The target is the ETC complex I subunit region from Platyhelminthes.

Target sequence, whose residues are cited without a prefix: MQAFKKILKALYNRILKVVALMPEEAAYRKHTTAVVQSRLQAVSTIQDINKLEEAIDCGQIEEVIVQAQREYDLARSMLKYKPWEPLIEVAPPKQWKWPI

Starting antibody Fv, with heavy (H:) and light (L:) chains each numbered sequentially: VH: QVQLTESGPGLVAPSQSLSITCTVSGFSLTNYRVHWVRQPPGKGLEWLVVIWSFGSTDYNSALKSRLSISKDNSKSQVFLKMNSLQTDDTAMYYCARADSLDYWGQGTTLTVSS VL: DIELTQSPATLSVTPGDSVSLSCRASQSVDGLLHWYQQKSHESPRLLIKYADFRQSGIPSRFSGSGSGTDFTLSINSVETEDFGMYFCQQDFGLEYTFGGGTKLEIK

A model of the two together, with the target as the first chain:
């Protein structure tokens, strides 16, 4: 269980580094940064895994890890498509339940 | 059980193109990204390309002009193409599943020779 | 891009010895560093992910440590099936890179 907290921290930090490459005004960057930073705070301060799962409220820790992996995939896709650039109409990828 | 299997032509002449297929089972390409990695005989591993679960792609910048990757989610297949082959493209070619390359195929050998 | 330097290039040991393999990154990769074993004529196998998390099915004699730029794979009491190549790999950057490998061989 403590090993899962370490993995989750690494996955969240990787997401933050990718979204930091987007413009500061990008809505996806702002929202994702806020959610991930809030969850990093919870991971850092809550010792009990059950209480951590309650605070995140997105399922068991293993499911939260999978959600973080998928969010990284989406963040890399968003960085490639660059939907914040004003050009032709671009439909952002639909995701299942975001975030996390 | 998670499995990846590469299939390719084996032997190709210089200046021609490589086409290899990674067939996967035990997981969905809509949920996992797939990477291609090659290993020249007696040498180390070189990352080539990724196709993300949502379909976007990123390439090794040194090889980007010669590589393309695509997939067919319904057939559970990932396709790699490499153009303008030279003898130093001779290697074992692997596909592997991420997030941390936890499953690898057995590899397929490509020999580029006259 | 991020270079990974593995040392030593070759380690000759007797079964029962304990060894450490080094991987150094040219810039910080945080904890996003993974270790693979490759035996002769086989595909690579994931051993350790995220610097220190042992993959399911990997013997407890394998352990990882480090963060930032300096990483270590430790094998406590090497067994005969452990001989082969060991590679580190990072996925902090936008492109994946592998270290050059360390060969673990019987003395």
């Amino acid at each position: 269980m403590q090993a899962f907290k370490k993995i989750l921290k690494a996955l969240y930090n990787r997401i933050l580094k990718v979204v930091a490459l987007m413009p500061e005004e990008a809505a996806y960057r702002k929202h994702t940064t806020a959610v991930v930073q809030s969850r990093l705070q919870a991971v850092s301060t809550i010792q009990d895994i059950n209480k951590l799962e309650e605070a995140i409220d997105c399922g068991q820790i293993e499911e939260v890890i999978v959600q973080a992996q998928r969010e990284y995939d989406l963040a890399r896709s968003m960085l490639k498509y660059k939907p914040w650039e004003p050009l032709i109409e671009v439909a952002p990828p639909k995701q299942w339940k975001w975030p996390i | 059980q998670v499995q990846l299997t590469e299939s390719g032509p084996g032997l190709v002449a210089p200046s021609q193109s490589l086409s290899i297929t990674c067939t996967v089972s035990g997981f969905s390409l809509t949920n996992y990204r797939v990477h291609w990695v090659r290993q020249p005989p007696g040498k180390g591993l070189e990352w080539l390309v990724v196709i993300w679960s949502f379909g976007s792609t990123d390439y090794n910048s040194a090889l980007k002009s010669r590589l393309s990757i695509s997939k067919d989610n319904s057939k559970s297949q990932v396709f790699l193409k490499m153009n303008s082959l030279q003898t130093d493209d001779t290697a074992m070619y692997y596909c592997a599943r991420a997030d941390s390359l936890d499953y690898w195929g057995q590899g397929t050998t490509l020999t580029v020779s006259s | 891009d991020i270079e990974l330097t593995q040392s030593p290039a070759t380690l000759s040991v007797t079964p029962g010895d304990s060894v450490s393999l080094s991987c150094r990154a040219s810039q910080s990769v945080d904890g996003l560093l993974h270790w693979y074993q490759q035996k002769s004529h086989e595909s690579p196998r994931l051993l350790i992910k995220y610097a220190d998390f042992r993959q399911s099915g990997i013997p407890s004699r394998f352990s990882g440590s480090g963060s930032g730029t300096d990483f270590t794979l430790s094998i406590n009491s090497v067994e005969t099936e452990d001989f082969g190549m060991y590679f580190c790999q990072q996925d902090f950057g936008l492109e994946y890179t592998f270290g050059g490998g360390t060969k673990l061989e019987i003395k």

All structures here are computed, and every effect on binding is judged from those predictions rather than measured.

The first round changes H:Ser53 to Arg, which would seem to leave predicted affinity far lower. In the starting design this CDR-H2 serine hydrogen bonds to the target's Asp73. Arginine could in principle pair with that aspartate, but the variant yields no reliable model of the complex. The likely difficulty is that a long, charged side chain does not suit a spot where a small hydroxyl already reaches its partner. The starting design remains the working design.

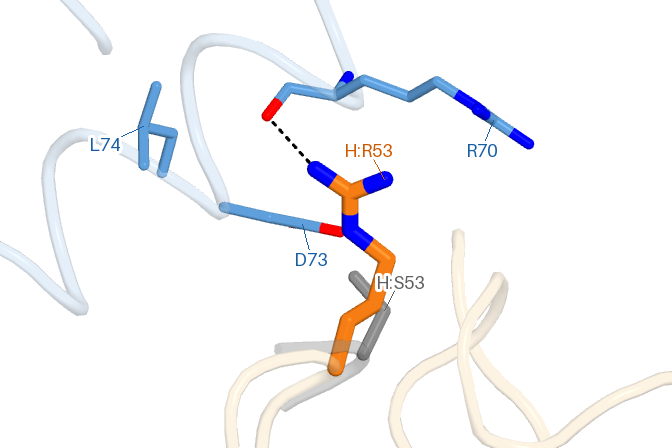
H:Ser53 to Arg near the target's Arg70, Asp73 and Leu74, with the old side chain in gray, the new one in orange and target residues in blue. Here and below, any dashes link polar atoms that lie close in one sampled model; the text counts only contacts that most of the models share.

With L:Asp30 changed to Asn, affinity is estimated to be much lower than that of the working design. This CDR-L1 aspartate only grazes the target's Asn13, so its contacts do not explain why the variant cannot be placed with confidence. Asparagine keeps the shape but drops the charge, which may matter near the target's basic Arg14 and Lys17.

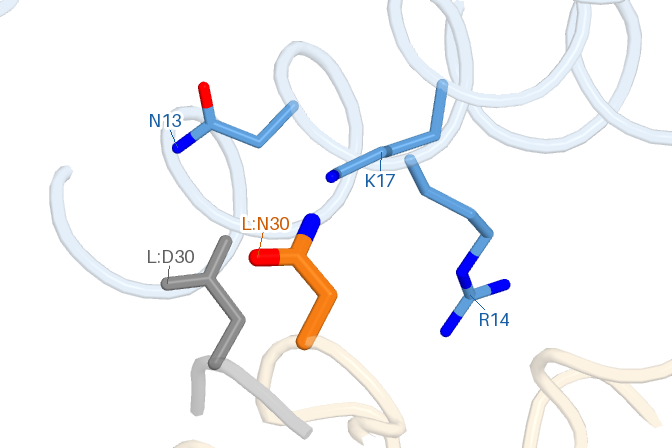
L:Asp30 to Asn, with target residues Asn13, Arg14 and Lys17.

Next, L:Leu94 goes to Asp, and by the model's reckoning the variant is a far weaker binder. The leucine, in CDR-L3, lies against the target's Leu21 and Arg76 and makes a backbone hydrogen bond to Arg76. With aspartate, no dependable binding arrangement emerges. A nearby arginine is apparently not enough to compensate for putting a carboxylate where nonpolar surfaces meet.

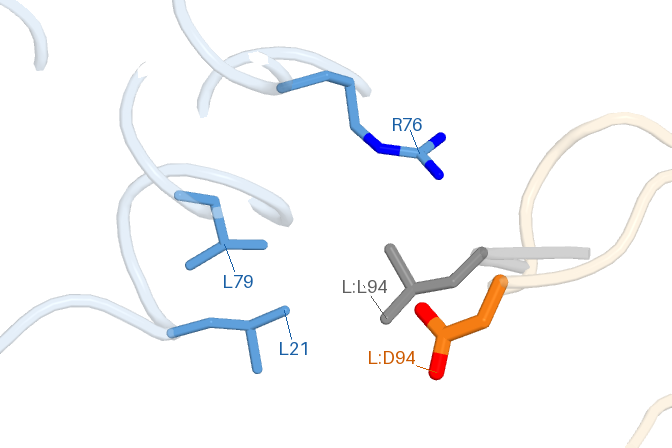
L:Leu94 to Asp, overlaid on the working design's pose, with target residues Leu21, Arg76 and Leu79.

For H:Trp52 to Asp, the prediction amounts to a major setback. The broad indole of this CDR-H2 residue rests on Tyr72, Asp73 and Arg76 of the target, whereas the variant's position on the target is uncertain. Aspartate can cover little of that surface, and it would bring a like charge toward Asp73; either could account for the loss.

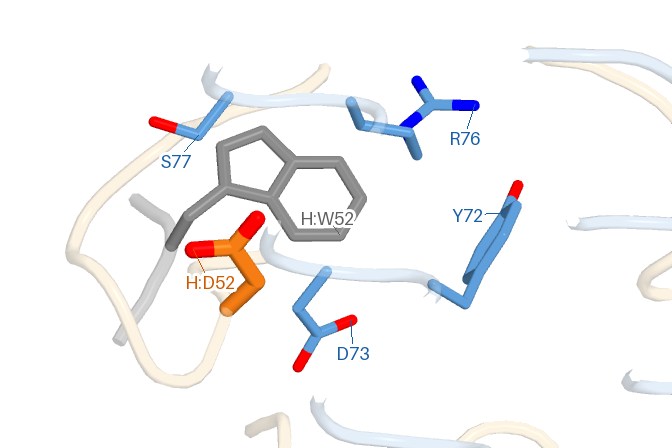
H:Trp52 to Asp, with target residues Tyr72, Asp73, Arg76 and Ser77.

Judged against the working design, H:Asp99 to Trp greatly diminishes predicted binding. In CDR-H3, the aspartate forms a salt bridge with the target's Arg14 and sits against Gln69. Tryptophan offers more surface but cannot form that ion pair, and no credible complex is found. The missing charge is a plausible cause, though this change cannot separate it from the added bulk.

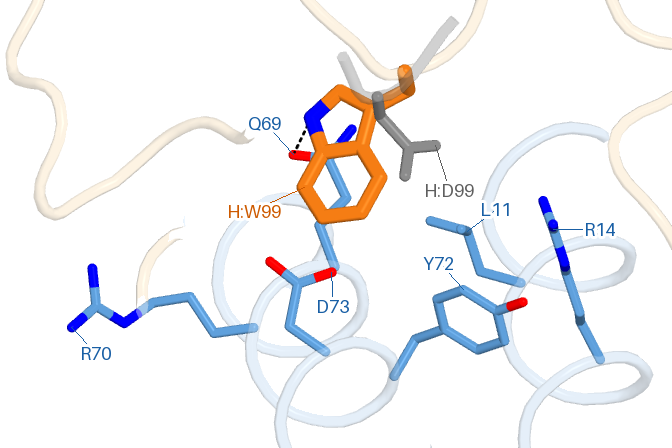
H:Asp99 to Trp, with target residues Leu11, Arg14, Gln69, Arg70, Tyr72 and Asp73.

Per the model, H:Ser56 to Thr probably boosts affinity. The CDR-H2 serine touches the target's Ser77 and hydrogen bonds to it. Threonine preserves this and also packs against Lys80, while the nearby H:Phe54 gains contact with Ser77. The extra methyl group seems to fill a little more space along the target helix without sacrificing the hydroxyl. This variant becomes the working design, and the following rounds build on it.

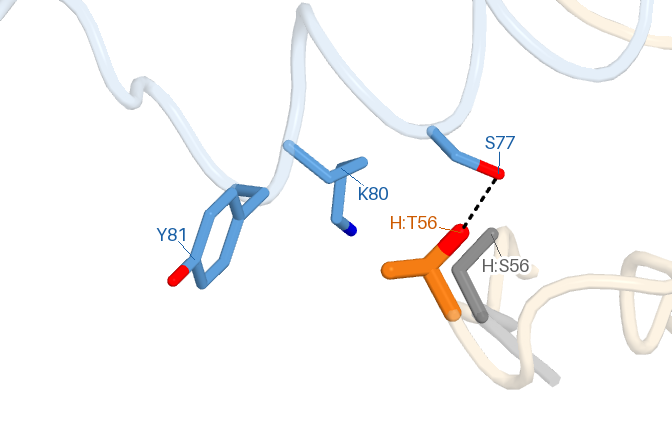
H:Ser56 to Thr, with target residues Ser77, Lys80 and Tyr81.

It would seem that L:Gly93 to Phe leaves predicted affinity much lower. The CDR-L3 glycine lightly brushes the target's Lys17, Tyr72 and Arg76. Phenylalanine packs against Lys17, and H:Phe54 picks up a backbone hydrogen bond to Tyr81, so the new contacts give no reason for the decline. Perhaps the loop depends on glycine's backbone freedom or its small size.

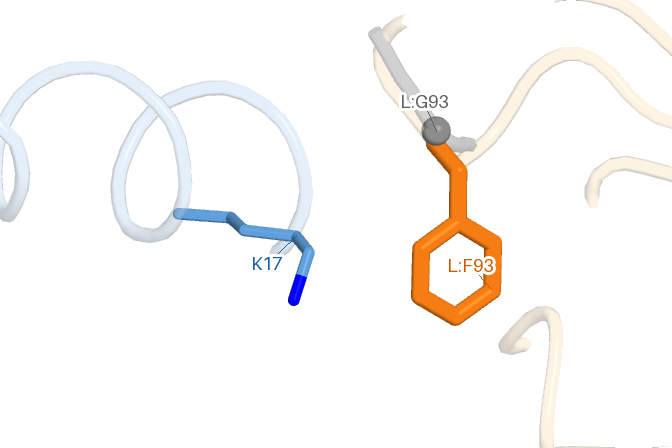
L:Gly93 to Phe, with target residue Lys17.

The H:Asp99 to Thr variant's affinity is estimated to be far below the working design's. Threonine is close to aspartate in size but cannot replace the salt bridge to the target's Arg14, and the modelled complex is again unreliable. Since a small and a large neutral residue fare alike here, the negative charge is probably what this position needs.

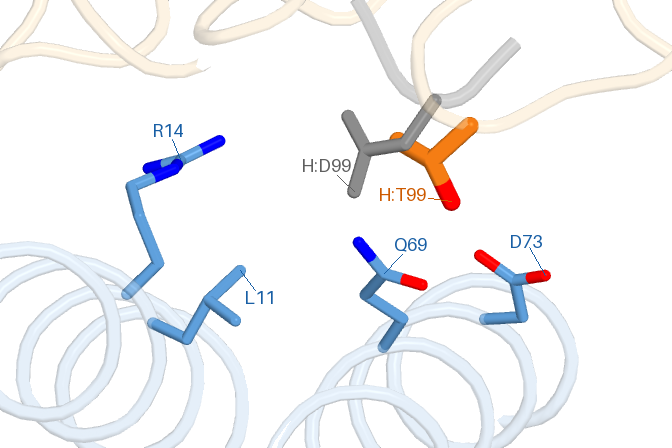
H:Asp99 to Thr, with target residues Leu11, Arg14, Gln69 and Asp73.

By the model's reckoning, changing L:Gly31 to Thr makes a much weaker binder. This CDR-L1 glycine has only a glancing contact with the target's Ala10, and the variant gives no trustworthy structure to compare. So faint a contact explains little, but a branched side chain might crowd the target helix or distort the loop.

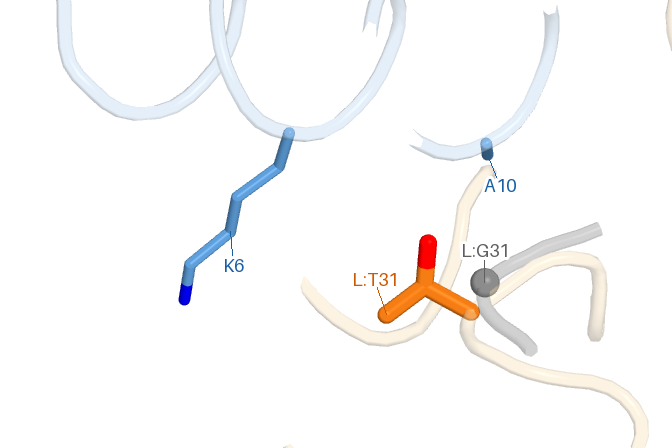
L:Gly31 to Thr, with target residues Lys6 and Ala10.

For L:Tyr50 to Val, the computed result is a large setback. In the working design, this CDR-L2 tyrosine covers the target's Ile7 and Leu11 and hydrogen bonds to Gln69, engaging helical segments far apart in sequence. The valine variant does not dock convincingly. Although hydrophobic, valine likely lacks the reach to cover this patch, and it has no hydroxyl for Gln69.

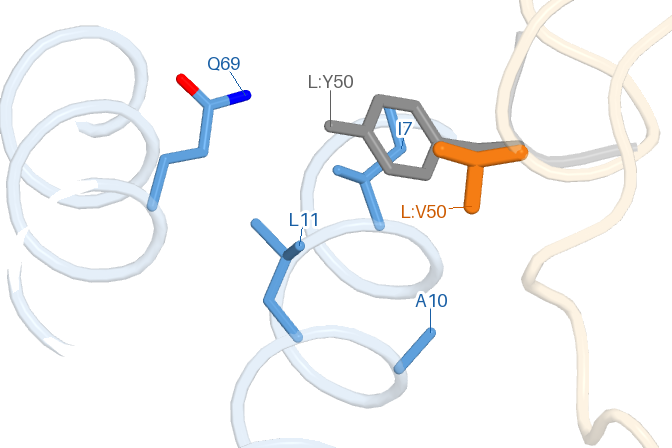
L:Tyr50 to Val, overlaid on the working design's pose, with target residues Ile7, Ala10, Leu11 and Gln69.

Relative to the working design, H:Asp58 to Thr sharply reduces predicted binding. The CDR-H2 aspartate forms salt bridges with the target's Arg76 and Lys80, which lie a helical turn apart. With threonine, the model cannot settle on a complex. A neutral hydroxyl is presumably a poor substitute for a carboxylate facing so much positive charge.

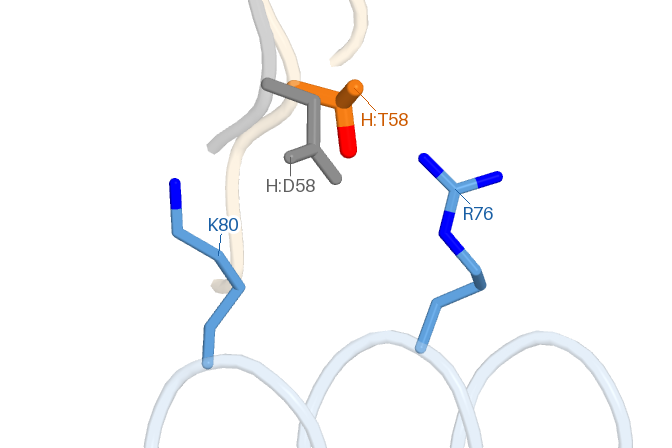
H:Asp58 to Thr, overlaid on the working design's pose, with target residues Arg76 and Lys80.

Per the model, H:Thr56 to Tyr probably lowers affinity. Threonine hydrogen bonds to the target's Ser77 and nestles against Ser77 and Lys80. In the variant the antibody binds in a different pose, with the tyrosine against the target's Leu40 and Ser44. Serine and threonine both support the original arrangement, which suggests that the site accommodates a compact hydroxyl but not one carried on a long aromatic ring. The working design keeps threonine.

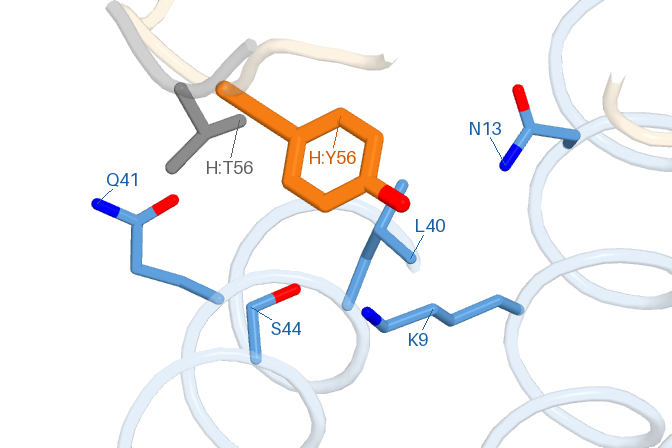
H:Thr56 to Tyr, with the old binder overlaid on the new pose and target residues Lys9, Asn13, Leu40, Gln41 and Ser44.

Changing H:Arg33 to Glu would seem to leave predicted affinity far lower. In the working design this CDR-H1 arginine has mixed surroundings: it packs on the target's Tyr72 and forms a salt bridge with Asp73, but lies close to the like-charged Arg14. No well-supported complex is obtained with glutamate. Reversing the charge should relieve the repulsion from Arg14, but probably turns the attraction to Asp73 into repulsion.

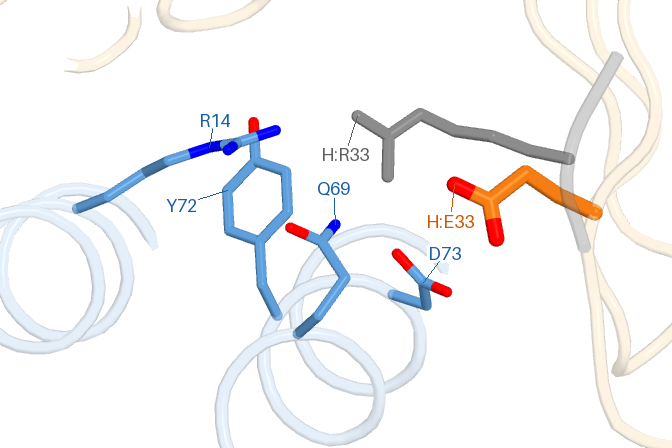
H:Arg33 to Glu, with target residues Arg14, Gln69, Tyr72 and Asp73.

For L:Asp30 to Tyr, affinity is estimated to be much lower than the working design's. The aspartate's marginal contact with the target's Asn13 again offers no explanation, and the variant's placement is too uncertain to interpret. Asparagine and tyrosine differ greatly in size but both remove the charge, hinting at a longer-range electrostatic role or a role in shaping the loop.

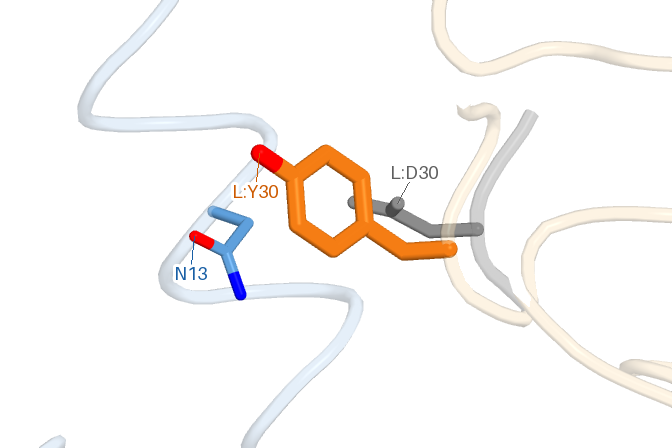
L:Asp30 to Tyr, with target residue Asn13.

By the model's reckoning, H:Arg33 to Asn gives a stronger binder than the working design. Asparagine hydrogen bonds to the target's Asp73 in place of the salt bridge, gives up the packing on Tyr72, and puts no positive charge beside Arg14. Elsewhere, H:Ser53 gains a backbone hydrogen bond to Asp73, while H:Asp99 loses its contact with Gln69. Taken with the glutamate result, this suggests that either charge meets a like charge here, whereas a neutral amide can engage Asp73 without repelling anything. The change is kept.

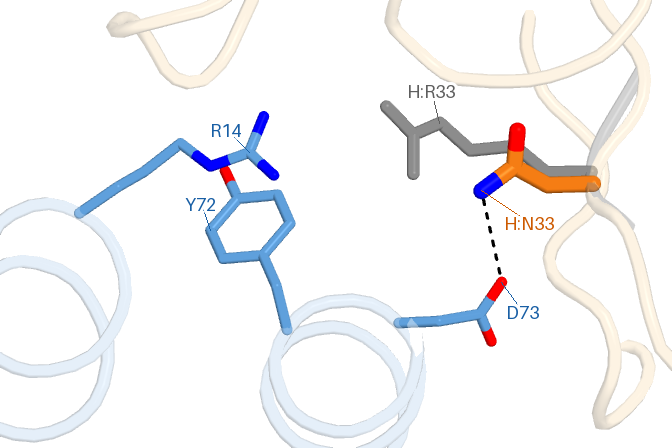
H:Arg33 to Asn, with target residues Arg14, Tyr72 and Asp73.

The best design overall combines H:Ser56 to Thr with H:Arg33 to Asn. It is predicted to bind far better than the starting design, and its interface is modelled with confidence.

Final sequence: VH: QVQLTESGPGLVAPSQSLSITCTVSGFSLTNYNVHWVRQPPGKGLEWLVVIWSFGTTDYNSALKSRLSISKDNSKSQVFLKMNSLQTDDTAMYYCARADSLDYWGQGTTLTVSS VL: DIELTQSPATLSVTPGDSVSLSCRASQSVDGLLHWYQQKSHESPRLLIKYADFRQSGIPSRFSGSGSGTDFTLSINSVETEDFGMYFCQQDFGLEYTFGGGTKLEIK

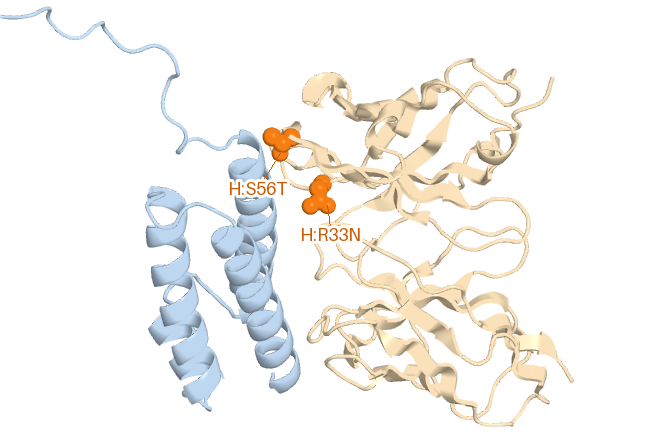
The whole final complex, with the target in pale blue, the binder in pale orange and side chains that differ from the start as orange spheres.

Against this helical, largely basic site, the predictions favor acidic side chains at H:Asp99, facing the target's Arg14, and at H:Asp58, facing Arg76 and Lys80. Around the target's Asp73 and Ser77 they favor compact, neutral hydrogen-bonding groups: H:Asn33, H:Ser53 and H:Thr56. They favor large aromatic or nonpolar residues for packing, with H:Trp52 on Tyr72, Asp73 and Arg76, L:Tyr50 on Ile7 and Leu11, and L:Leu94 on Leu21 and Arg76. The final model also pairs L:Asp52 with Lys6 and L:Asp91 with Arg14, and has packing from H:Phe54, L:Leu32, L:Phe53 and L:Phe92, though no round tests these positions.

The predictions weigh against neutralizing the aspartates that pair with the target, trading the packing residues for smaller or acidic ones, placing a charge at H:33, or adding long side chains at H:53 or H:56. They also favor leaving L:Asp30, L:Gly31 and L:Gly93 alone, even though these make little direct contact with the target.